# Shaping a minibinder against a carboxymuconolactone decarboxylase family protein

Our target is an Actinomycetes protein of the carboxymuconolactone decarboxylase family, possibly just one domain of it. The site is a helical surface, largely hydrophobic, with charged side chains toward either end. Against it we have a three-helix minibinder of 87 residues.

Here is the target: MVDPVSNPDETTRNRSRQLVTLGMLAARGGCERELTVHAKAALTAGLTSEELLETALHSAVYCGFPRAMEFMFTIKKVLAEHELLSAS

And here is the starting binder: QNKLRKKALKILRKAFRKALSNPGSSEEEDLELFAKALKPILEMFEKAKGGGDDEELAELKENGKQFKELYEYFKKEYEEFKKKKKQ

Every structure and binding outcome we discuss is predicted, with nothing measured in a laboratory. At each step, a script mutates the binder, and we compare the result with the best design so far.

## 1. Phe16Arg

We begin in the binder's first helix with Phe16Arg. The phenylalanine rests against the target's Leu53, Leu57 and Met72.

The variant scores below the starting design, so we leave it behind. It cannot be placed on the target with any confidence. Burying a charge among these hydrophobic side chains is probably too costly.

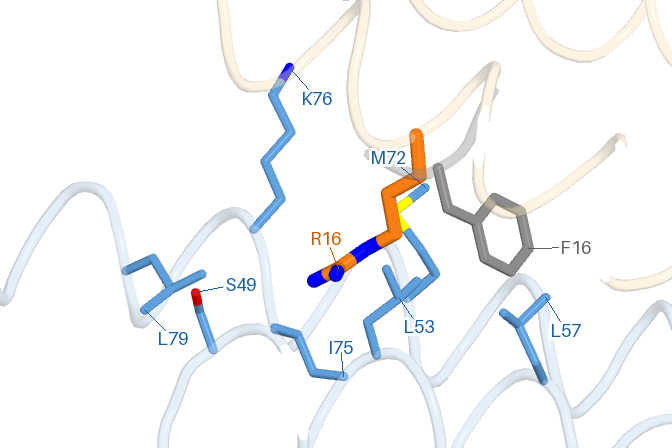
Phe16Arg, overlaid on the earlier pose near Leu53, Leu57 and Met72, with the old side chain gray, the new one orange and the target's residues blue. Only one of the repeated predictions is pictured each time, with dashes for its possible hydrogen bonds; the discussion ignores those that don't recur across predictions.

## 2. Ser25Tyr

Ser25Tyr changes a loop residue that hydrogen-bonds to the target's Lys76 through both backbone and side chain.

Predicted binding is stronger, and we carry the mutation forward. Yet the tyrosine has no persistent contact with the target. Elsewhere, binder Leu9 moves from target Val61 to Phe65, and binder Leu70 reaches target Met69. The benefit may come indirectly, from how the binder sits.

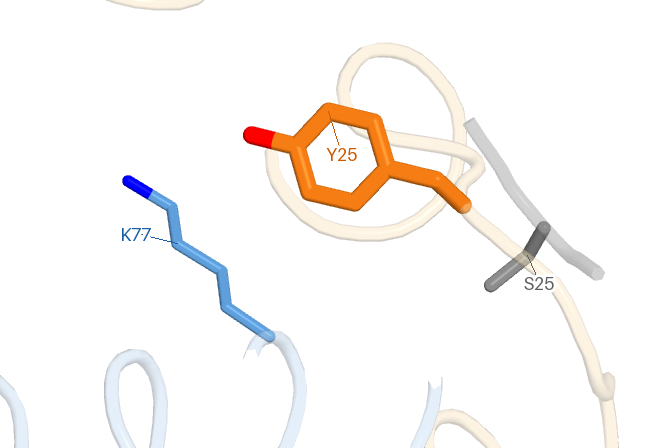
Ser25Tyr near the target's Lys77, with the old binder overlaid on the new pose.

## 3. Glu46Lys

Now Glu46Lys reverses a charge in the second helix, at a position with no lasting target contact.

The design scores level with the best design so far, and we keep the glutamate. The lysine also stays clear of the target, which may be why its charge matters so little.

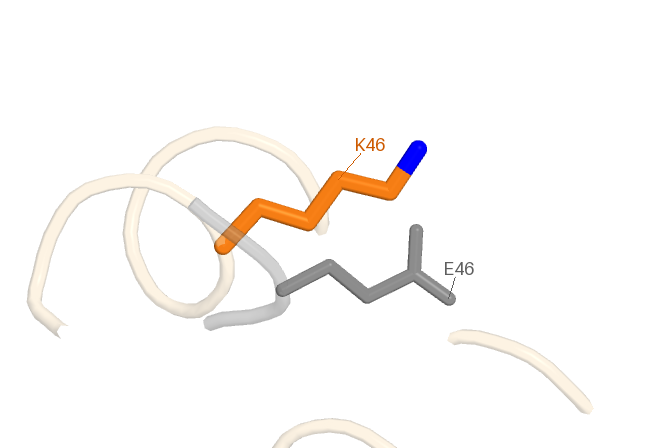
Glu46Lys, with no target residue near enough to draw.

## 4. Leu31Trp, Glu32Lys and Phe34Leu

Leu31Trp, Glu32Lys and Phe34Leu arrive together in the second helix. Of the old residues, only Phe34 regularly touches the target, at Met69 and Phe73.

Predicted binding is far weaker, and we drop the set. No reliable pose emerges. Shrinking Phe34 could remove useful packing, but we cannot separate that from the added bulk and reversed charge nearby.

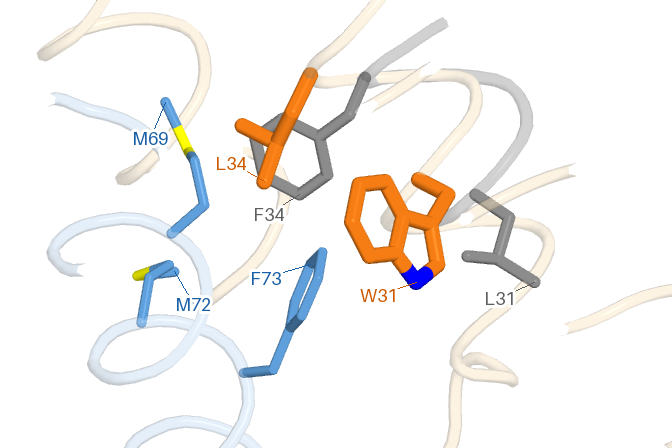
Phe34Leu and Leu31Trp beside the target's Met69, Met72 and Phe73.

## 5. Leu20Ile

Leu20Ile moves the branch point of a first-helix side chain that lies against the target's Leu53 and Lys76.

Predicted binding is essentially unchanged, so leucine stays. The isoleucine touches target Leu79 instead, while binder Asn22 gains a backbone hydrogen bond to target Lys76. This hydrophobic patch seems to accept either shape.

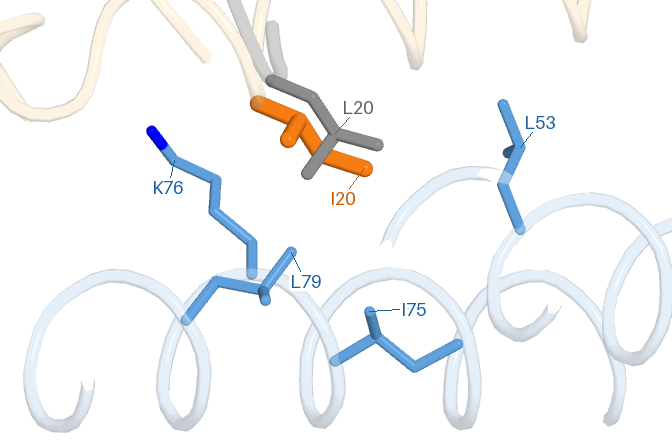
Leu20Ile among the target's Leu53, Ile75, Lys76 and Leu79.

## 6. Glu27Lys, Gln66Phe and Leu70Gly

Next come Glu27Lys in the second helix, and Gln66Phe and Leu70Gly in the third. Glu27 has no steady target contact. Gln66 hydrogen-bonds to the backbone of target Phe65 and touches Pro66, while Leu70 covers the target's Phe65, Pro66 and Met69.

The combination scores above the best design so far, and all three mutations stay. Lys27 now leans on target Phe73, binder Phe66 settles against the target's Ala60, Val61 and Phe65, and Gly70 only grazes Phe65. Plausibly the new ring suits this hydrophobic patch and glycine leaves it room, though no single mutation can claim the gain.

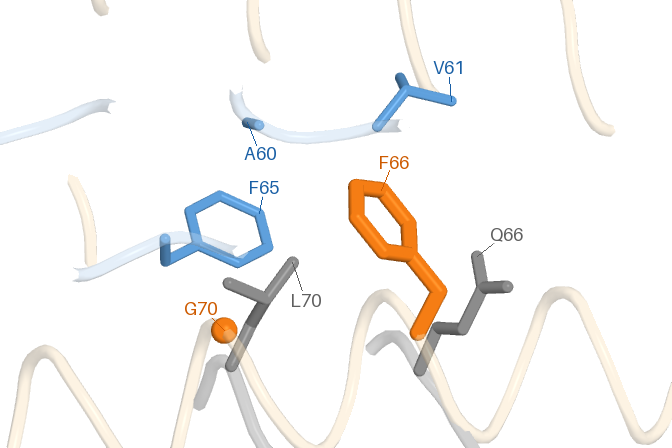
Gln66Phe and Leu70Gly near the target's Ala60, Val61 and Phe65, with the old binder overlaid on the new pose.

## 7. Arg5Asn, Tyr73Pro and Phe74His

We try Arg5Asn in the first helix with Tyr73Pro and Phe74His in the third. Arg5 just brushes target Val61. Both aromatic residues touch the target's Phe65 and Met69, and Tyr73 also reaches its Pro66.

This scores far below the best design so far and is discarded. Asn5 and Pro73 have no steady target contacts, and His74 retains only Met69. Lost aromatic packing and a proline disrupting the helix are both reasonable suspects.

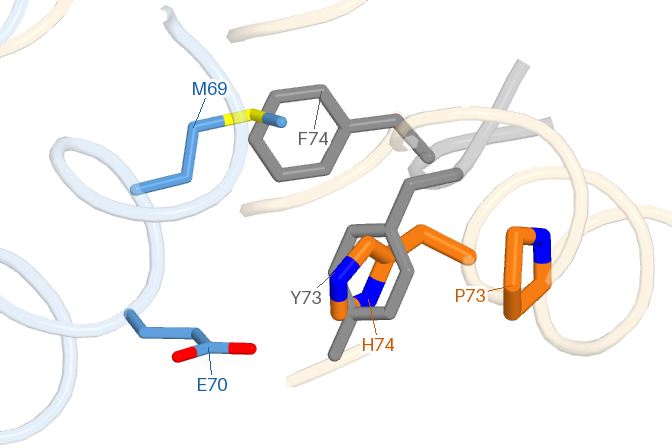
Phe74His and Tyr73Pro near the target's Met69 and Glu70, with the old binder overlaid on the new pose.

## 8. Gly70Ile

Gly70Ile adds a branched side chain in the third helix, where glycine scarcely touches the target's Phe65.

Predicted binding weakens, so we retain glycine. The isoleucine does contact target Phe65, but binder Phe66 loses its own contact with that ring. The two side chains may be competing for space.

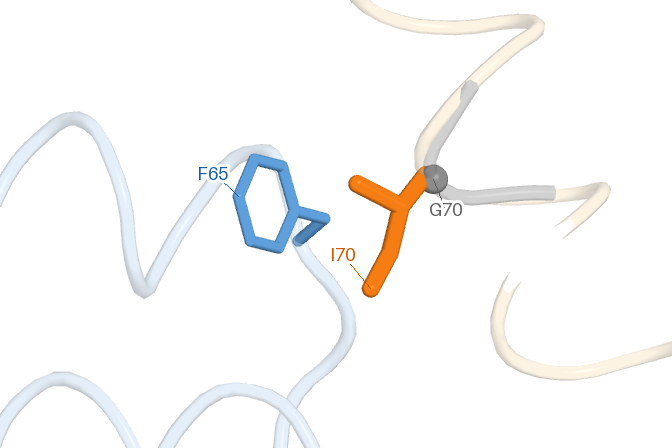
Gly70Ile beside the target's Phe65.

## 9. Tyr25Phe

Back in the loop, Tyr25Phe removes the hydroxyl from a residue that now lightly brushes target Lys76.

The two designs score about alike, and tyrosine remains. Phenylalanine makes the same faint contact, suggesting that the hydroxyl contributes little.

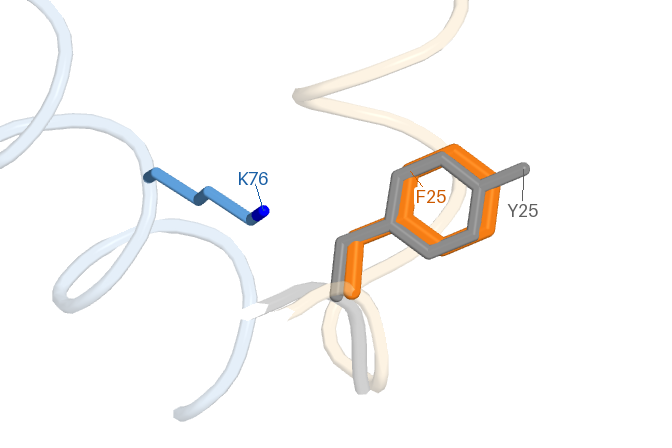
Tyr25Phe beside the target's Lys76.

## 10. Arg13Phe

Consider Arg13Phe in the first helix. The arginine lies along the target's Leu53, Glu54 and Leu57, forming a salt bridge with Glu54.

The mutant scores below the best design so far, and we set it aside. The ring touches the same residues and adds target Glu50, but the salt bridge is gone. Arginine probably fits because its carbon chain can cover the leucines while its charged tip meets the glutamate.

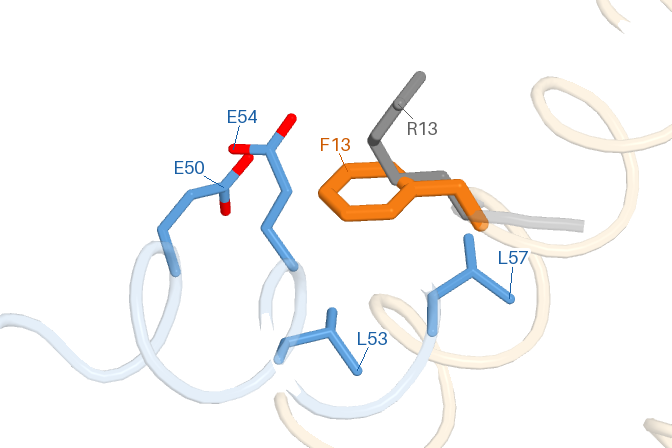
Arg13Phe among the target's Glu50, Leu53, Glu54 and Leu57.

## 11. Gly64Gln

Gly64Gln gives a side chain to a third-helix position that has no regular contact with the target.

Here predicted binding is stronger, and we adopt the mutation. The glutamine makes no steady target contact either, although binder Leu38 now reaches target Phe65. Glutamine favors a helix more than glycine does, so it may steady the segment that presents the binder's Phe66.

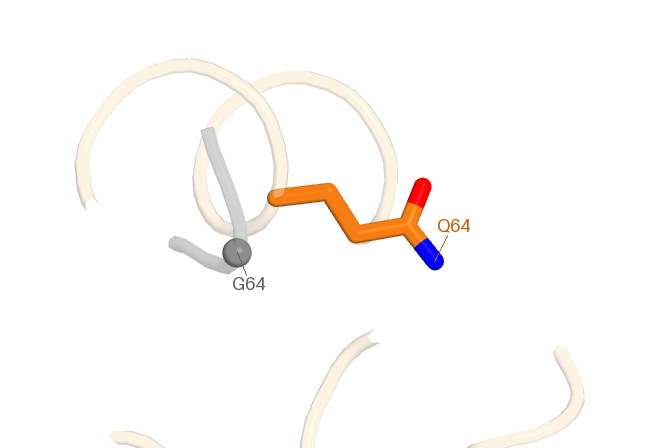
Gly64Gln, with no target residue within drawing range.

## 12. Phe16Met

Phe16Met puts a flexible hydrophobic chain in the first helix, replacing the ring that contacts the target's Leu53, Ala56, Leu57 and Met72.

It scores below the best design so far, so phenylalanine stays. Methionine keeps the other contacts but misses Met72, and binder Pro23 leaves target Ala80. Hydrophobicity alone seems insufficient, and the broad, rigid ring probably fills this space better.

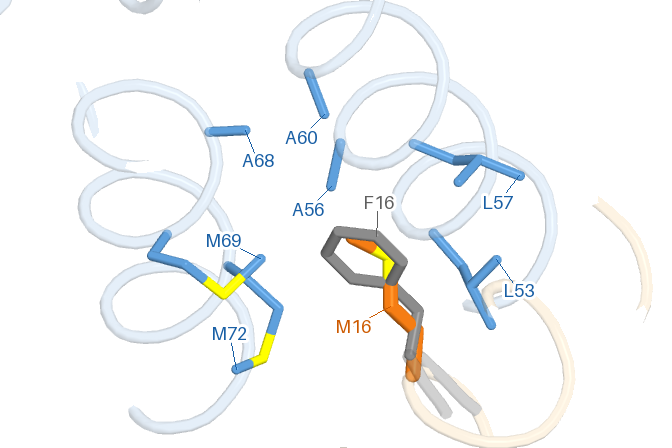
Phe16Met surrounded by the target's Leu53, Ala56, Leu57 and Met72.

## 13. Leu9Met, Tyr25Ser and Leu31Trp

Now we combine Leu9Met in the first helix, Tyr25Ser in the loop and Leu31Trp in the second helix. Leu9 grazes the target's Leu57 and Val61, Tyr25 grazes its Lys76, and Leu31 has no steady contact.

Predicted binding is weaker, and none of these is kept. Still, Met9 touches target Leu57, Ser25 recovers its hydrogen bonds to Lys76, and Trp31 reaches Met69 and Phe73. Meanwhile, binder Pro23 and Leu38 lose their target contacts. Restoring serine may undo the gain of step 2, but the other mutations could also be responsible.

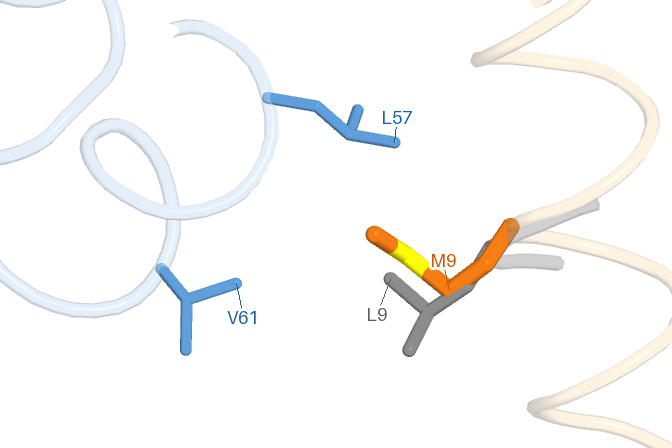
Leu9Met beside the target's Leu57 and Val61.

## 14. Phe66Trp

Phe66Trp enlarges the third-helix ring that sits against the target's Ala60, Val61 and Phe65.

The result scores far below the best design so far, and we reject it. Tryptophan lies along the target's Tyr62, Cys63, Gly64 and Phe65, having left Ala60 and Val61. It appears too large for the spot that phenylalanine occupies.

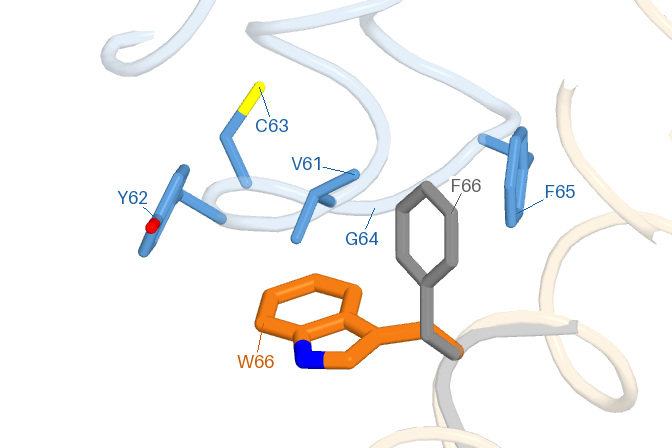
Phe66Trp along the target's Val61 through Phe65, with the old binder overlaid on the new pose.

## 15. Ala19Ile

In the first helix we make Ala19Ile. The alanine touches target Met72, and its backbone hydrogen-bonds to target Lys76.

Predicted binding weakens, leaving alanine in place. Isoleucine contacts both residues, but that hydrogen bond disappears, while binder Tyr25 gains a backbone bond to Lys76. A small side chain may let the helix approach more closely.

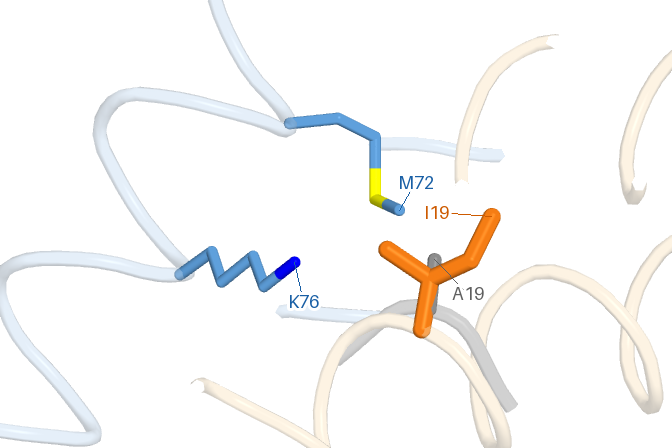
Ala19Ile beside the target's Met72 and Lys76.

## 16. Phe16Met, Leu20Ile and Lys83Ala

Phe16Met and Leu20Ile return, joined by Lys83Ala in the third helix. Phe16 contacts the target's Leu53, Ala56, Leu57 and Met72, and Leu20 its Leu53, Met72, Ile75 and Lys76. Lys83 has no steady contact.

Together they score below the best design so far and are dropped. Met16 keeps the ring's partners, Ile20 loses Ile75 and Lys76, and Ala83 stays off the target. Since Phe16Met scores lower on its own, it is the likeliest cause, even with its contacts intact here.

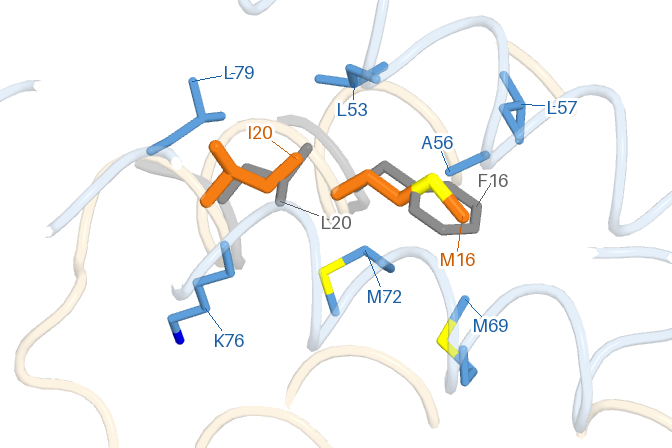
Phe16Met and Leu20Ile near the target's Leu53, Leu57, Met72 and Lys76.

## 17. Phe74Tyr

Phe74Tyr adds a hydroxyl to a third-helix ring that rests on the target's Phe65 and Met69.

Predicted binding is much weaker, so we stay with phenylalanine. Tyrosine keeps both partners, and its own contacts do not explain the drop. Binder Ala19 and Phe34 both lose target Met72, so perhaps accommodating the hydroxyl shifts the helices.

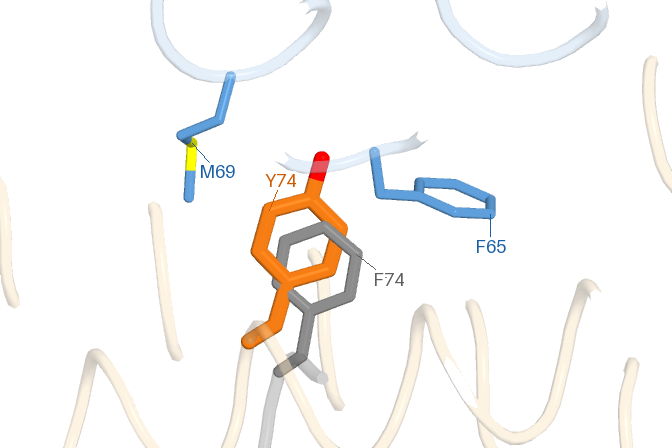
Phe74Tyr against the target's Phe65 and Met69.

## 18. Leu20Asn

Leu20Asn places an amide of similar size where the first-helix leucine meets the target's Leu53, Met72, Ile75 and Lys76.

The variant scores far below the best design so far and is not kept. Asparagine retains only Leu53 and Lys76. Binder Phe16 and Arg17 also lose target Leu53, and Ala19 loses Met72. Given that isoleucine is tolerated in step 5, polarity is the likely problem.

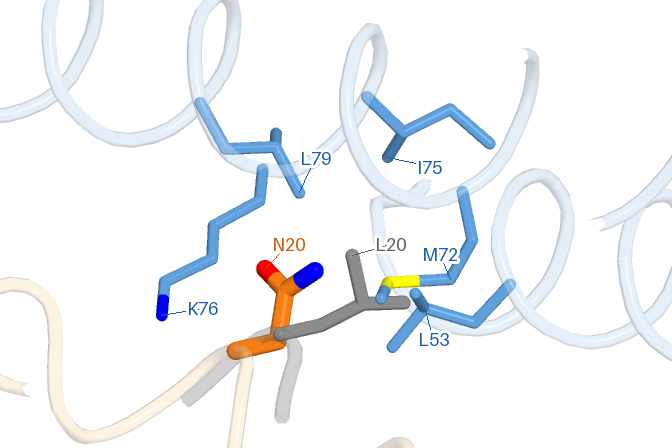
Leu20Asn among the target's Leu53, Met72, Ile75 and Lys76.

## What this target wants

The overall best is the design from step 11, carrying Ser25Tyr, Glu27Lys, Gly64Gln, Gln66Phe and Leu70Gly. It scores far above the start, and its predicted interface is confident.

Here is its sequence: QNKLRKKALKILRKAFRKALSNPGYSKEEDLELFAKALKPILEMFEKAKGGGDDEELAELKENQKFFKEGYEYFKKEYEEFKKKKKQ

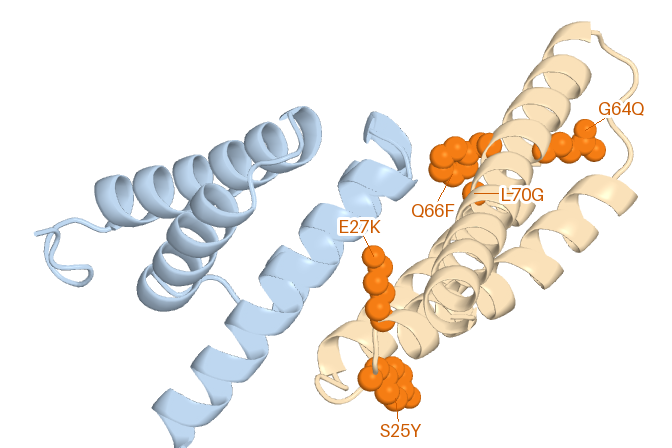
The final complex, with the target pale blue, the binder pale orange and side chains that differ from the start as orange spheres.

On the binder's first helix, the predictions favor phenylalanine at 16, a small residue at 19, and leucine or isoleucine at 20, covering the target's surface around Leu53, Leu57 and Met72. Alongside, binder Arg13 pairs with target Glu54. Binder Arg17 and Asp30 form salt bridges with target Glu50 and Lys76, though neither is tested by mutation.

Around the target's Phe65 and Met69, the favored design brings aromatic residues: Phe34, Phe66, Tyr73 and Phe74. The evidence is clearest at binder positions 66 and 74, where phenylalanine scores far above tryptophan and tyrosine, respectively. With little or no direct contact, the predictions also favor glycine over isoleucine at 70, an aromatic residue at 25 and glutamine over glycine at 64.

What they disfavor is charge or polarity at binder positions 16 and 20, extra bulk at 19, 66, 70 and 74, and trading the salt bridge at 13 for a ring. In these models, touching more of the target is no guarantee of a better fit.